Reshaping a minibinder against a peptidylprolyl isomerase

The surface this binder covers is built from several helices and neighbouring loops, with hydrophobic patches lying among charged side chains. It belongs to a peptidylprolyl isomerase from Pterygota, the winged insects.

Target sequence: MEAENSKPLENGTAERINESEPQEDGKEEWLDVLGSGQIKKKVLVEGEKDTRPQRSDVCEVKIEGRLQDGTVIEKCDNLVLSAMEGEAIQGVDIVLTLMDLGERCLLEIGPRFAFGSIGRAAENSFPAVPGDATVFYTLELLSSRPEDELESLPLTERRKIGNRKRERGNWWYGRGENTLAIQCYRRALDYLDEAVGGIQVEPDNAVDDPDKEEKDNLLLHILEDRLKVYNNLAAAQLKIGSFDAALMSVENVLRCQPNNVKALFRKAKVLSEKGENQAASEVLERITILDPENKTVFVELKKERMRAKERTQGEKNLYQKMMGTKSSQSPSKQKKVDRGSRSKLPWGVVAGSMAAVVAGMVAYRLKFI

Our starting binder has 76 residues, folded into a long first helix, a short second helix and a third helix.

Starting sequence: MSRRERRRRERRRRELLARLEELEQLILGWIRELIEDYRENGEQALKSDYGDYILSNIQHNIEEMMDIFEELERLE

In silico complex, binder last:
Amino acid sequence: MEAENSKPLENGTAERINESEPQEDGKEEWLDVLGSGQIKKKVLVEGEKDTRPQRSDVCEVKIEGRLQDGTVIEKCDNLVLSAMEGEAIQGVDIVLTLMDLGERCLLEIGPRFAFGSIGRAAENSFPAVPGDATVFYTLELLSSRPEDELESLPLTERRKIGNRKRERGNWWYGRGENTLAIQCYRRALDYLDEAVGGIQVEPDNAVDDPDKEEKDNLLLHILEDRLKVYNNLAAAQLKIGSFDAALMSVENVLRCQPNNVKALFRKAKVLSEKGENQAASEVLERITILDPENKTVFVELKKERMRAKERTQGEKNLYQKMMGTKSSQSPSKQKKVDRGSRSKLPWGVVAGSMAAVVAGMVAYRLKFI
Amino acid sequence: MSRRERRRRERRRRELLARLEELEQLILGWIRELIEDYRENGEQALKSDYGDYILSNIQHNIEEMMDIFEELERLE
């Protein structure tokens, strides 16, 4: 009844990869993790079965990365990573989800999942990684544990973890990886945000608390670090077209630093990208008051004023054309045919189609409430 | 409800709606990556550990969207 179909496992699953070093004589063959040859893994020491990290588990790894010629480009005996949160190059992050506790493996990682065509500048006493380099890593999963509850962490530890995630976000942002940068920045905010995990201003009846001054200073530093995250988060959000999110991030900065020229300029840029040219010009006008010697702002202000005038004139012309028709009373049916320029979002159309599938499923469930 | 509480609810509501917009863009980024991998690798992209990794990230973002819709409902 159920016939056992042919299973050419030996010929189709085993992929023979050229050996780069004779002394790396492992017991298992190289595994093609992606099926494309871009990530190859060879287990050197097996770990405990069924102990793979889950998302956000705090992992401690021993890591060493090399170029083809053996040049060490990265090395850390005790690197702490949150699993699946983009805290390493993608090849490492992916493979971490496939490692059992105590496992040690070798990786060959093609440039798409490593340092891409950009490569990496020299850093931390390690040489540069050239563009389009295949890199070779040794990983060992030393420990894995669930993420701590935020309420259980001292403020000093929350700040340390938040800043580590912020710095990783900065690394991705500098590489043009805005999606990964946002992921890291959002995780940083989970640790640095007042509303999460009970970061609270101390009650007034603690005036004589001997730790009050130290605690107040720490809270100020956390605020400063949080504003750095929001500034960078806004930049990445702008790059991916998340304009409302970018505005919220900028407003979080401006609420605390209302005259921050960098944040104001970013706000004007976001408003301009949304087509809200009058609002952008008003923000730029405020910058001209705060920094009157900044000629770049005046140039941008002139441009935004011209764009706002053109938009207003275009809308007025459309309105006059509609009111000039002698169509009797079904005027709104042609008005429903929008202005074509608003519906032209080439990236928005493709993105909207896929997002509409996801949002439609969520909206459908909301309607059954 | 006080004026301060009303402003706080409205700010939270704006924040959540903006996060939904951001999550939409993040999901589309992962979907684009999956499509590009499928172009290169065909059906193996859907069966690979990288495909599972991408789908896990999409699911994670969708779960947050659902949590946000629940919170938005409570704010109304």
């Amino acid at each position: 009844m159920e016939a056992e179909n042919s299973k050419p496992l030996e010929n189709g699953t085993a992929e023979r990869i050229n050996e780069s070093e004779p002394q790396e004589d492992g017991k298992e063959e190289w595994l093609d993790v992606l099926g494309s040859g871009q990530i190859k893994k060879k287990v050197l020491v097996e770990g405990e079965k069924d102990t793979r990290p889950q998302r956000s588990d705090v992992c401690e790894v021993k890591i060493e990365g090399r170029l083809q010629d053996g040049t060490v480009i990265e090395k850390c005996d005790n690197l702490v990573l949150s699993a699946m949160e983009g805290e390493a190059i993608q090849g490492v992050d992916i493979v971490l989800t496939l490692m059992d506790l105590g496992e040690r493996c070798l990786l060959e990682i093609g440039p798409r999942f490593a340092f891409g065509s950009i490569g990496r500048a020299a850093e931390n006493s390690f040489p540069a990684v050239p563009g389009d380099a295949t890199v070779f890593y040794t990983l060992e999963l030393l420990s894995s544990r669930p993420e701590d509850e935020l309420e259980s962490l001292p403020l000093t530890e929350r700040r340390k973890i938040g800043n580590r995630k912020r710095e990783r976000g900065n690394w991705w942002y500098g590489r043009g990886e805005n999606t990964l940068a946002i992921q890291c920045y959002r995780r940083a905010l989970d640790y640095l945000d007042e509303a999460v995990g009970g970061i609270q201003v101390e009650p007034d009846n603690a005036v004589d608390d001997p730790d009050k001054e130290e605690k107040d200073n720490l809270l100020l530093h956390i605020l400063e670090d949080r504003l750095k995250v929001y500034n960078n988060l806004a930049a990445a959000q702008l790059k991916i077209g998340s304009f409302d999110a970018a505005l919220m991030s900028v407003e979080n900065v401006l609420r605390c630093q209302p005259n921050n020229v960098k944040a104001l300029f970013r706000k004007a840029k976001v408003l301009s990208e949304k087509g809200e040219n009058q609002a952008a010009s008003e923000v730029l006008e405020r910058i001209t008051i705060l920094d009157p010697e900044n000629k770049t702002v005046f140039v941008e202000l002139k441009k935004e004023r011209m764009r706002a005038k053109e938009r207003t004139q275009g809308e007025k012309n459309l309105y006059q054309k509609m009111m000039g028709t002698k169509s009797s009373q079904s005027p709104s049916k042609q008005k429903k045919v929008d202005r074509g320029s608003r519906s032209k979002l080439p990236w928005g159309v493709v993105a909207g189609s896929m997002a509409a599938v996801v949002a439609g499923m969520v909206a459908y469930r909301l309607k059954f409430i | 409800m006080s004026r301060r509480e009303r402003r706080r609810r409205e700010r939270r509501r704006r924040e959540l709606l903006a996060r939904l917009e951001e999550l939409e863009q993040l999901i589309l980024g992962w979907i684009r990556e999956l499509i590009e991998d499928y172009r290169e690798n065909g059906e193996q992209a859907l069966k690979s550990d990288y495909g599972d990794y991408i789908l896990s990230n999409i699911q994670h973002n969708i779960e947050e969207m659902m949590d946000i819709f629940e919170e938005l409902e409570r704010l109304e």

All structures and binding outcomes here are computed, and none has been measured. Each mutant is made from, and compared with, the best design so far, which we call the incumbent. Mutations always refer to the binder.

1. Could S56D boost binding to the target? Prediction: no, it likely reduces binding. Ser56, on the binder's third helix, only grazes the target's Arg55 and Met84. An aspartate might seem a natural partner for that arginine, yet the mutant has no reliably modelled placement on the target. The contacts do not tell us why, and we keep the serine.

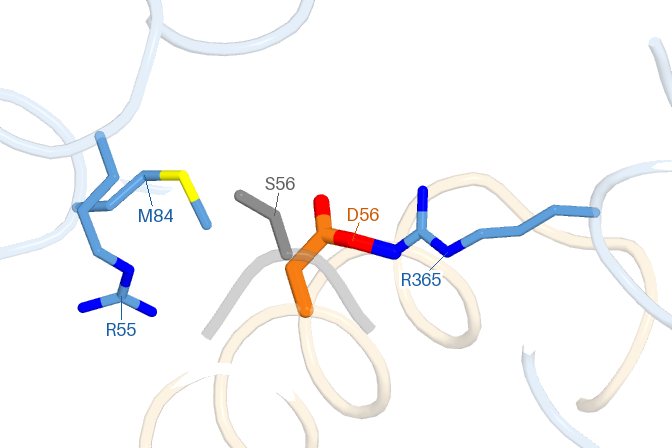
S56D beside the target's Arg55, Met84 and Arg365, with the old side chain gray, the new one orange and target residues blue. Here and below, any dashes link polar atoms that lie close in one sampled model; the text counts only contacts that most of the models share.

2. True or false: Q25N with L26W would raise the binder's affinity. Prediction: false; affinity goes down. On the first helix, Gln25 rests against the target's Ile240, and Leu26 against its Thr179 and Ile182. The mutant cannot be placed with confidence. Asparagine may fall short of its partner, or tryptophan may crowd its own, but the paired change cannot separate these possibilities.

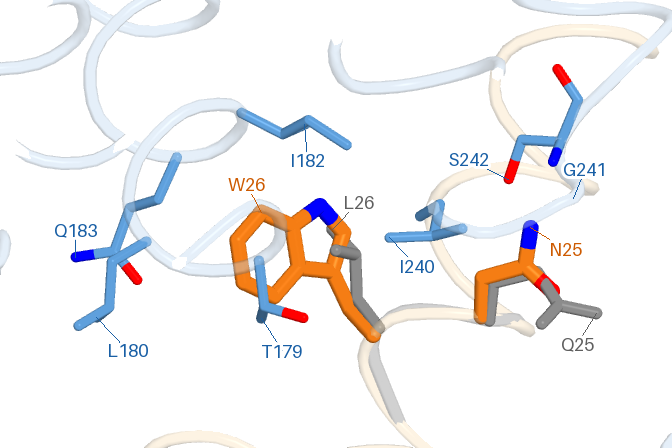
Q25N and L26W overlaid on the incumbent's pose, near the target's Thr179, Ile182 and Ile240.

3. How would H60F change the interaction with the target? Prediction: it would weaken it. His60, on the third helix, lies against the target's Arg55. Phenylalanine keeps a flat ring but lacks histidine's polar nitrogens, which may suit these charged surroundings. With no dependable pose for the mutant, that remains a guess.

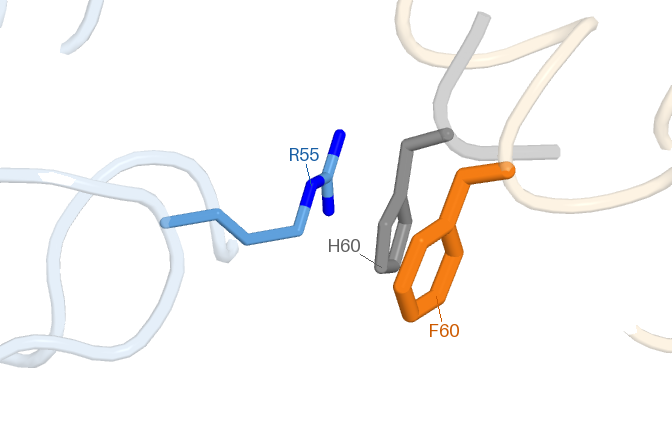
H60F next to the target's Arg55.

4. What happens to binding when the binder carries L26I? Prediction: binding probably stays level. Leucine touches both Thr179 and Ile182 of the target, while isoleucine keeps only Thr179, and the binder shifts a little. The site seems to tolerate a different aliphatic side chain of the same size. Since nothing is gained, Leu26 stays.

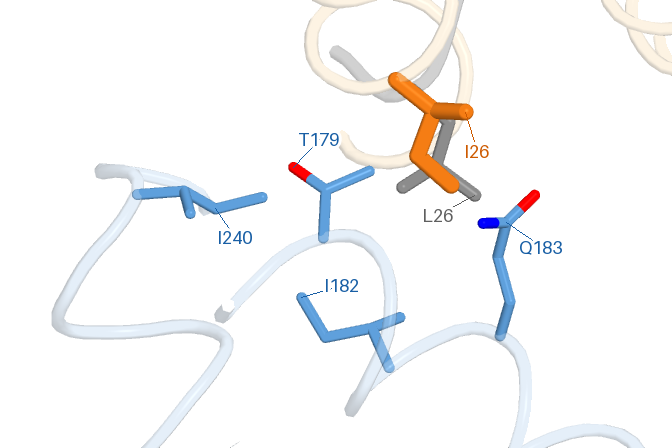
L26I among the target's Thr179, Ile182, Gln183 and Ile240.

5. If we introduce Y53R and M66E, should we expect the binder to improve? Prediction: yes, a large improvement is expected. Tyr53, on the third helix, contacts the target's Met84 and Ile94 and hydrogen-bonds to its Asp93. Arginine still lies along Met84, but now forms a salt bridge with Asp93 and a hydrogen bond to that residue's backbone. Position 66 remains peripheral, trading a faint contact with the target's Arg365 for one with Lys367.

As the pose adjusts, the binder's Trp30 meets the target's Thr179, and its Ser56 hydrogen-bonds to Arg55. Arginine's long hydrocarbon stem and charged tip make it the more plausible contributor, although the two mutations are not tested apart. Both pass into the new incumbent.

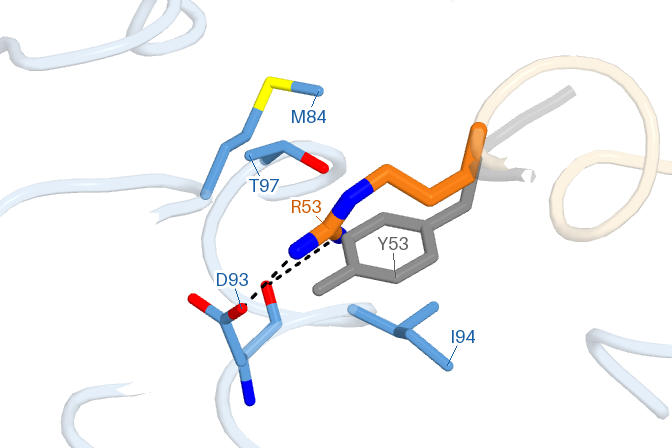
Y53R with the target's Met84, Asp93, Ile94 and Thr97.

6. Could E22Y together with E66A strengthen binding? Prediction: no, it likely reduces binding sharply. Glu22, on the first helix, forms a salt bridge with the target's Arg186, hydrogen-bonds to Gln237, and nestles against Ile182 and Ala245. Glu66 merely brushes the target's Lys367. The mutant finds no trustworthy pose, and we suspect the bulky, uncharged tyrosine, though the alanine cannot be cleared.

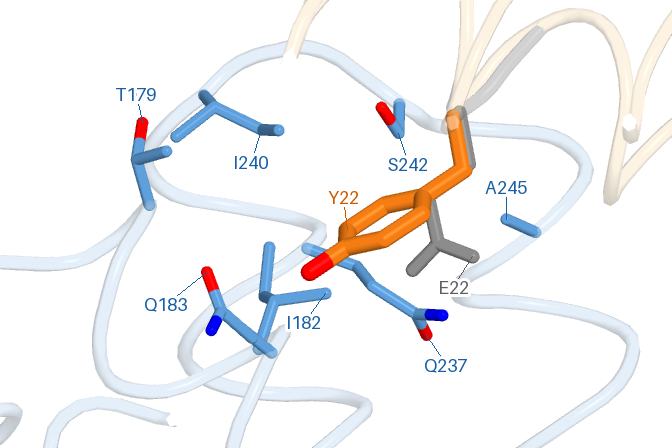
E22Y overlaid on the incumbent's pose, near the target's Ile182, Gln237 and Ala245.

7. True or false: R32F would boost the binder's affinity. Prediction: false; affinity falls steeply. Arg32, on the first helix, has only a glancing contact with the target's Val349, yet the phenylalanine mutant has no convincing placement. So slight a contact does not explain so large a drop. The arginine might matter to the binder's own helix.

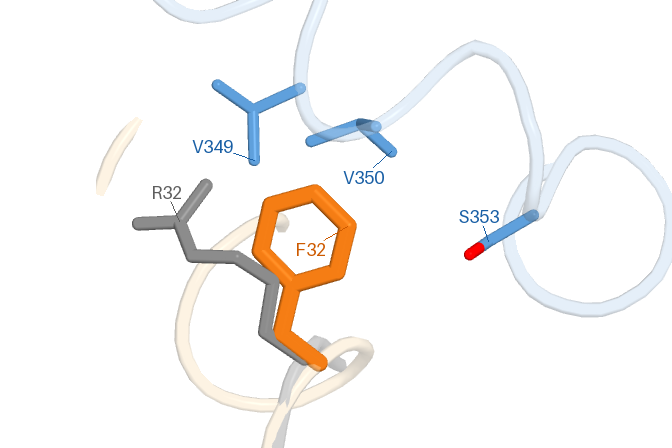
R32F overlaid on the incumbent's pose, beside the target's Val349, Val350 and Ser353.

8. How would R19I and Y50F change the interaction? Prediction: they would weaken it greatly. Arg19, on the first helix, sits against the target's Arg186 despite their like charges, and isoleucine all but loses that contact. On the third helix, Phe50 keeps the tyrosine's partners, the target's Leu34, Ile94 and Phe113.

The binder moves, however. Its Arg11 loses a hydrogen bond to the target's Asn252, and its Arg14 loses both Met248 and a salt bridge with Glu251. New contacts, from the binder's Gln25 to Ser242 and its Glu64 to Arg186, apparently do not compensate. Either mutation could be responsible, so removing an apparent repulsion is no guarantee of progress.

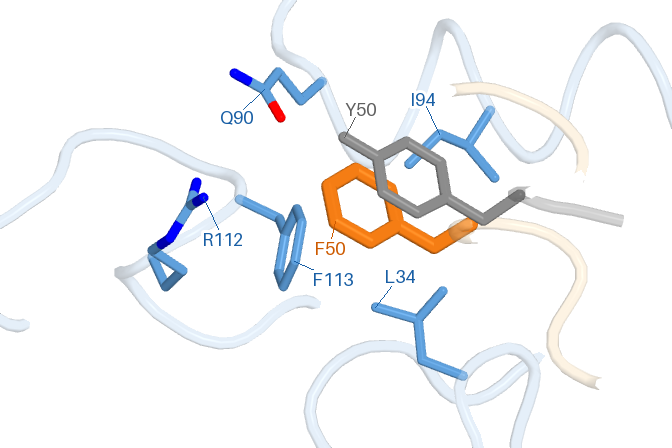
Y50F among the target's Leu34, Gln90, Ile94, Arg112 and Phe113.

9. What happens to binding when the binder carries I35Y and H60E? Prediction: binding probably deteriorates badly. Ile35, on the first helix, has no consistent target contact, while His60 leans on the target's Arg55. Glutamate offers an opposite charge, but no reliable complex emerges. Both replacements of His60 accompany a decline, which hints that histidine itself suits the spot, although here the tyrosine may be to blame.

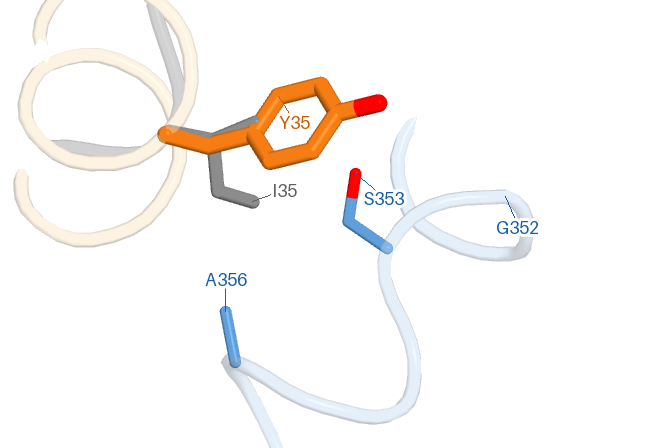
I35Y overlaid on the incumbent's pose, near the target's Gly352, Ser353 and Ala356.

10. If we introduce E40L, should we expect the binder to improve? Prediction: no, expect no meaningful change. Glu40, late in the first helix, forms a salt bridge with the target's Arg112 in the starting design but has no lasting partner in the incumbent. Leucine just skims Arg112 in a shifted pose. Little seems to be lost or gained, and we retain the glutamate.

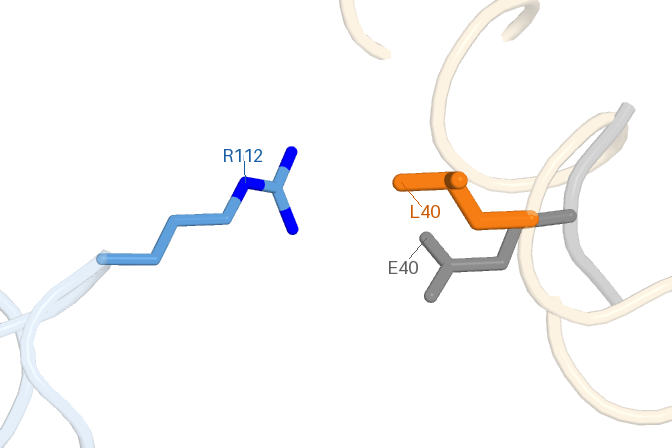
E40L near the target's Arg112, with the incumbent superimposed on the mutant's pose.

11. Could L28V with E66R boost binding? Prediction: no, binding likely stays level. Leu28, on the first helix, touches the target's Trp347, and Glu66 grazes its Lys367. The pose shifts, and neither replacement holds a stable contact. That even a charge reversal is tolerated suggests position 66 contributes little, which points again to Arg53 in the earlier gain. The incumbent stands.

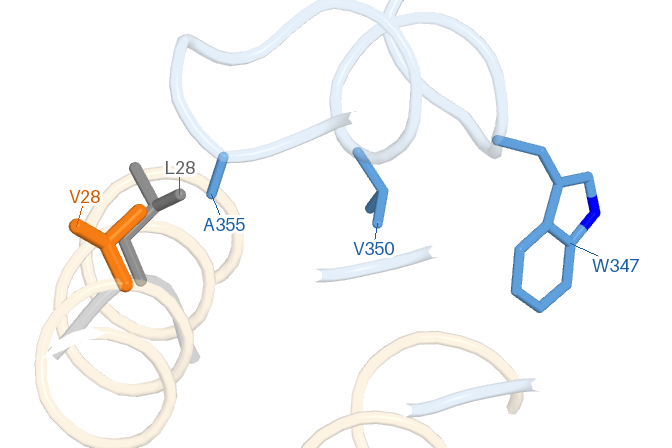
L28V with the target's Trp347, Val350 and Ala355.

12. True or false: Y50W with R53Y would raise affinity. Prediction: false; affinity drops a long way. Tyr50 leaves the target's Leu34, Ile94 and Phe113, and Arg53's hold on Met84 and Asp93 disappears. The binder is modelled on a different surface, where Trp50 meets the target's Val261, Lys262 and Phe265, while Tyr53 contacts Phe265, Thr296 and Val297 and hydrogen-bonds to Asn294. Tyr53 occupies the original site in the starting design, so the larger tryptophan may be what dislodges the binder, though it is not tested alone.

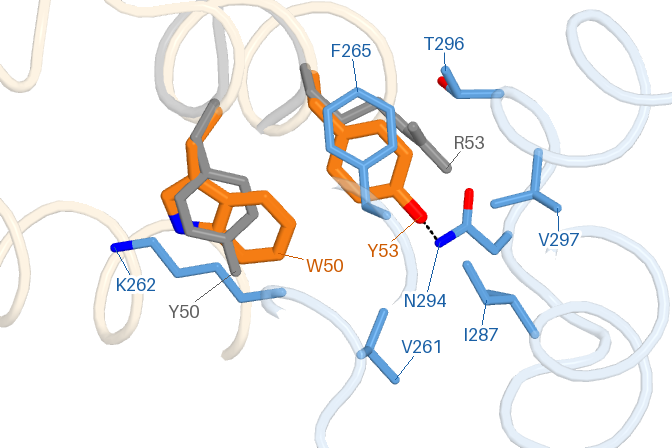
Y50W and R53Y near the target's Val261, Lys262, Phe265 and Asn294, with the incumbent superimposed on the mutant's pose.

13. How would D49P change the interaction? Prediction: it would strengthen it greatly. Asp49, at the start of the third helix, places a charge against the target's hydrophobic Leu98. Proline keeps that contact and adds Val33 and Leu34. As the binder resettles, its Trp30 reaches the target's Leu180, and its Gln44 lies against Gly35 and hydrogen-bonds to the backbone of Leu34. A nonpolar ring probably suits this greasy patch better than a carboxylate, and proline fits well in a helix's first turn. This mutant becomes the incumbent.

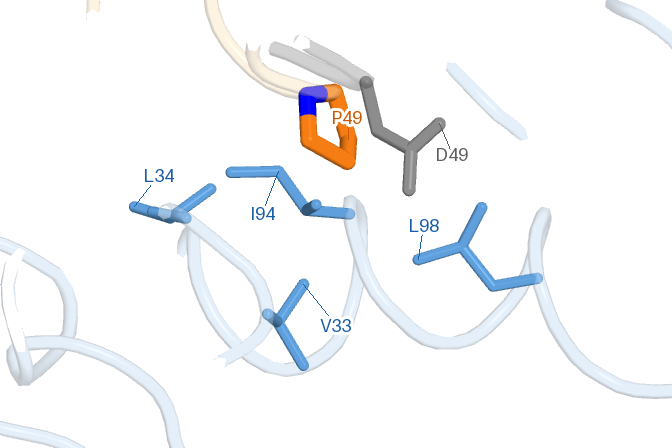
D49P among the target's Val33, Leu34, Ile94 and Leu98.

14. What happens to binding with E40Q and L46F? Prediction: binding probably stays level. Glu40 hardly reaches the target's Gln38, whereas glutamine hydrogen-bonds to its Arg112. Leu46, on the second helix, has no regular partner, while Phe46 makes a backbone hydrogen bond with the target's Arg365 in the shifted pose. These bonds bring no evident benefit, perhaps because exposed groups bond just as well to water. Neither mutation is kept.

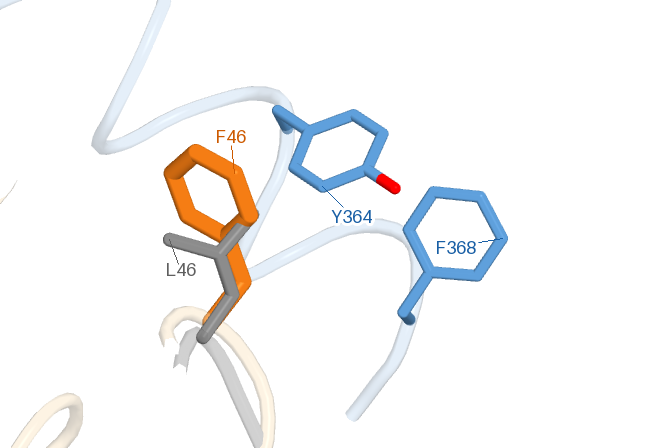
L46F near the target's Tyr364 and Phe368.

15. If we introduce E21I, should we expect the binder to improve? Prediction: no, expect a decline. Glu21, on the first helix, lies close to the target's Ser242 and the like-charged Asp244, but it hydrogen-bonds to the backbone of Phe243, Asp244 and Ala245. These residues begin a helix, whose free amide groups welcome a carboxylate cap. Isoleucine cannot supply one and touches the target's Arg342 instead. The binder's Glu22 trades Ile182 for Ser242, and its Gln25 bonds to the backbone of Gly241. Losing the cap probably outweighs any relief of repulsion.

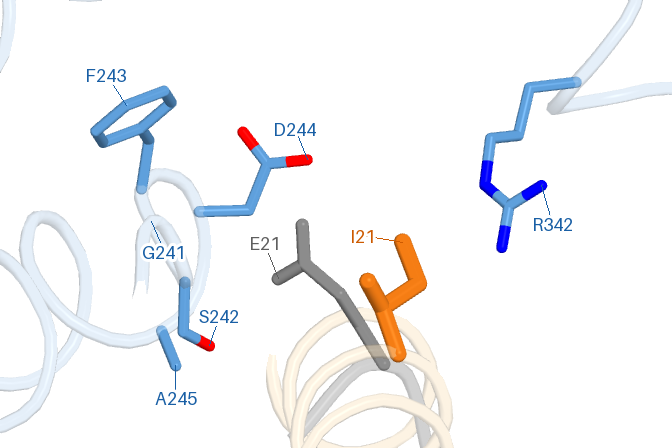
E21I beside the target's Ser242, Phe243, Asp244, Ala245 and Arg342.

16. Could E33V boost binding? Prediction: no, binding likely stays level. Glu33, on the first helix, forms a salt bridge with the target's Arg112, and valine makes no persistent contact. We infer that this charge pair adds little overall. The incumbent is unchanged.

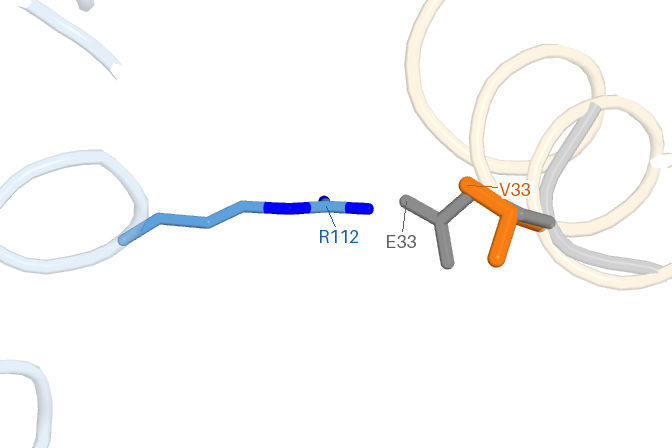
E33V near the target's Arg112.

The best design is therefore mutant 13, carrying D49P, Y53R and M66E. It has a confidently modelled interface and is predicted to bind far better than the starting design.

Final sequence: MSRRERRRRERRRRELLARLEELEQLILGWIRELIEDYRENGEQALKSPYGDRILSNIQHNIEEMEDIFEELERLE

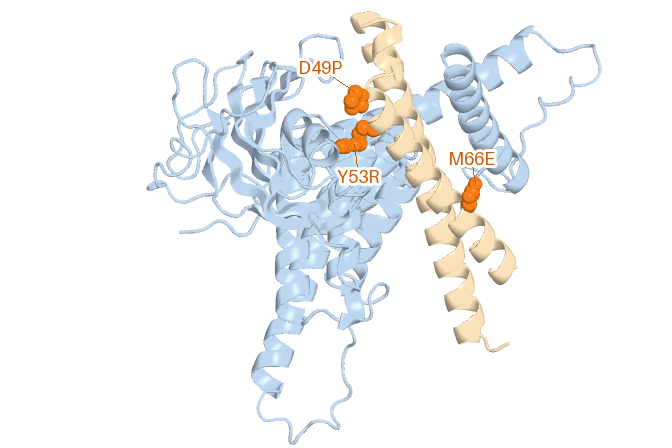
The whole final complex, with the target pale blue, the binder pale orange and the side chains that differ from the start as orange spheres.

So what does this target want? On the binder's third helix, the predictions favor a compact nonpolar residue, Pro49, against the target's Val33, Leu34 and Leu98, and a long cation, Arg53, reaching past Met84 to Asp93. They favor keeping Tyr50 against the target's Leu34, Ile94 and Phe113, and the polar Ser56 and His60 beside its Arg55.

On the first helix, they favor Glu21 capping the target helix that begins at Phe243, Glu22 paired with the target's Arg186 and Gln237, and a medium-sized aliphatic residue at position 26. Positions 28, 33, 40, 46 and 66 look more forgiving.

The predictions discourage aspartate at position 56 and phenylalanine at 32 or 60. On the weaker evidence of paired mutations, they also discourage larger aromatics at 22, 26 and 50. Finally, they warn against judging by charge alone, since a residue beside a like charge, such as Glu21, may be worth more than one in a salt bridge, such as Glu33.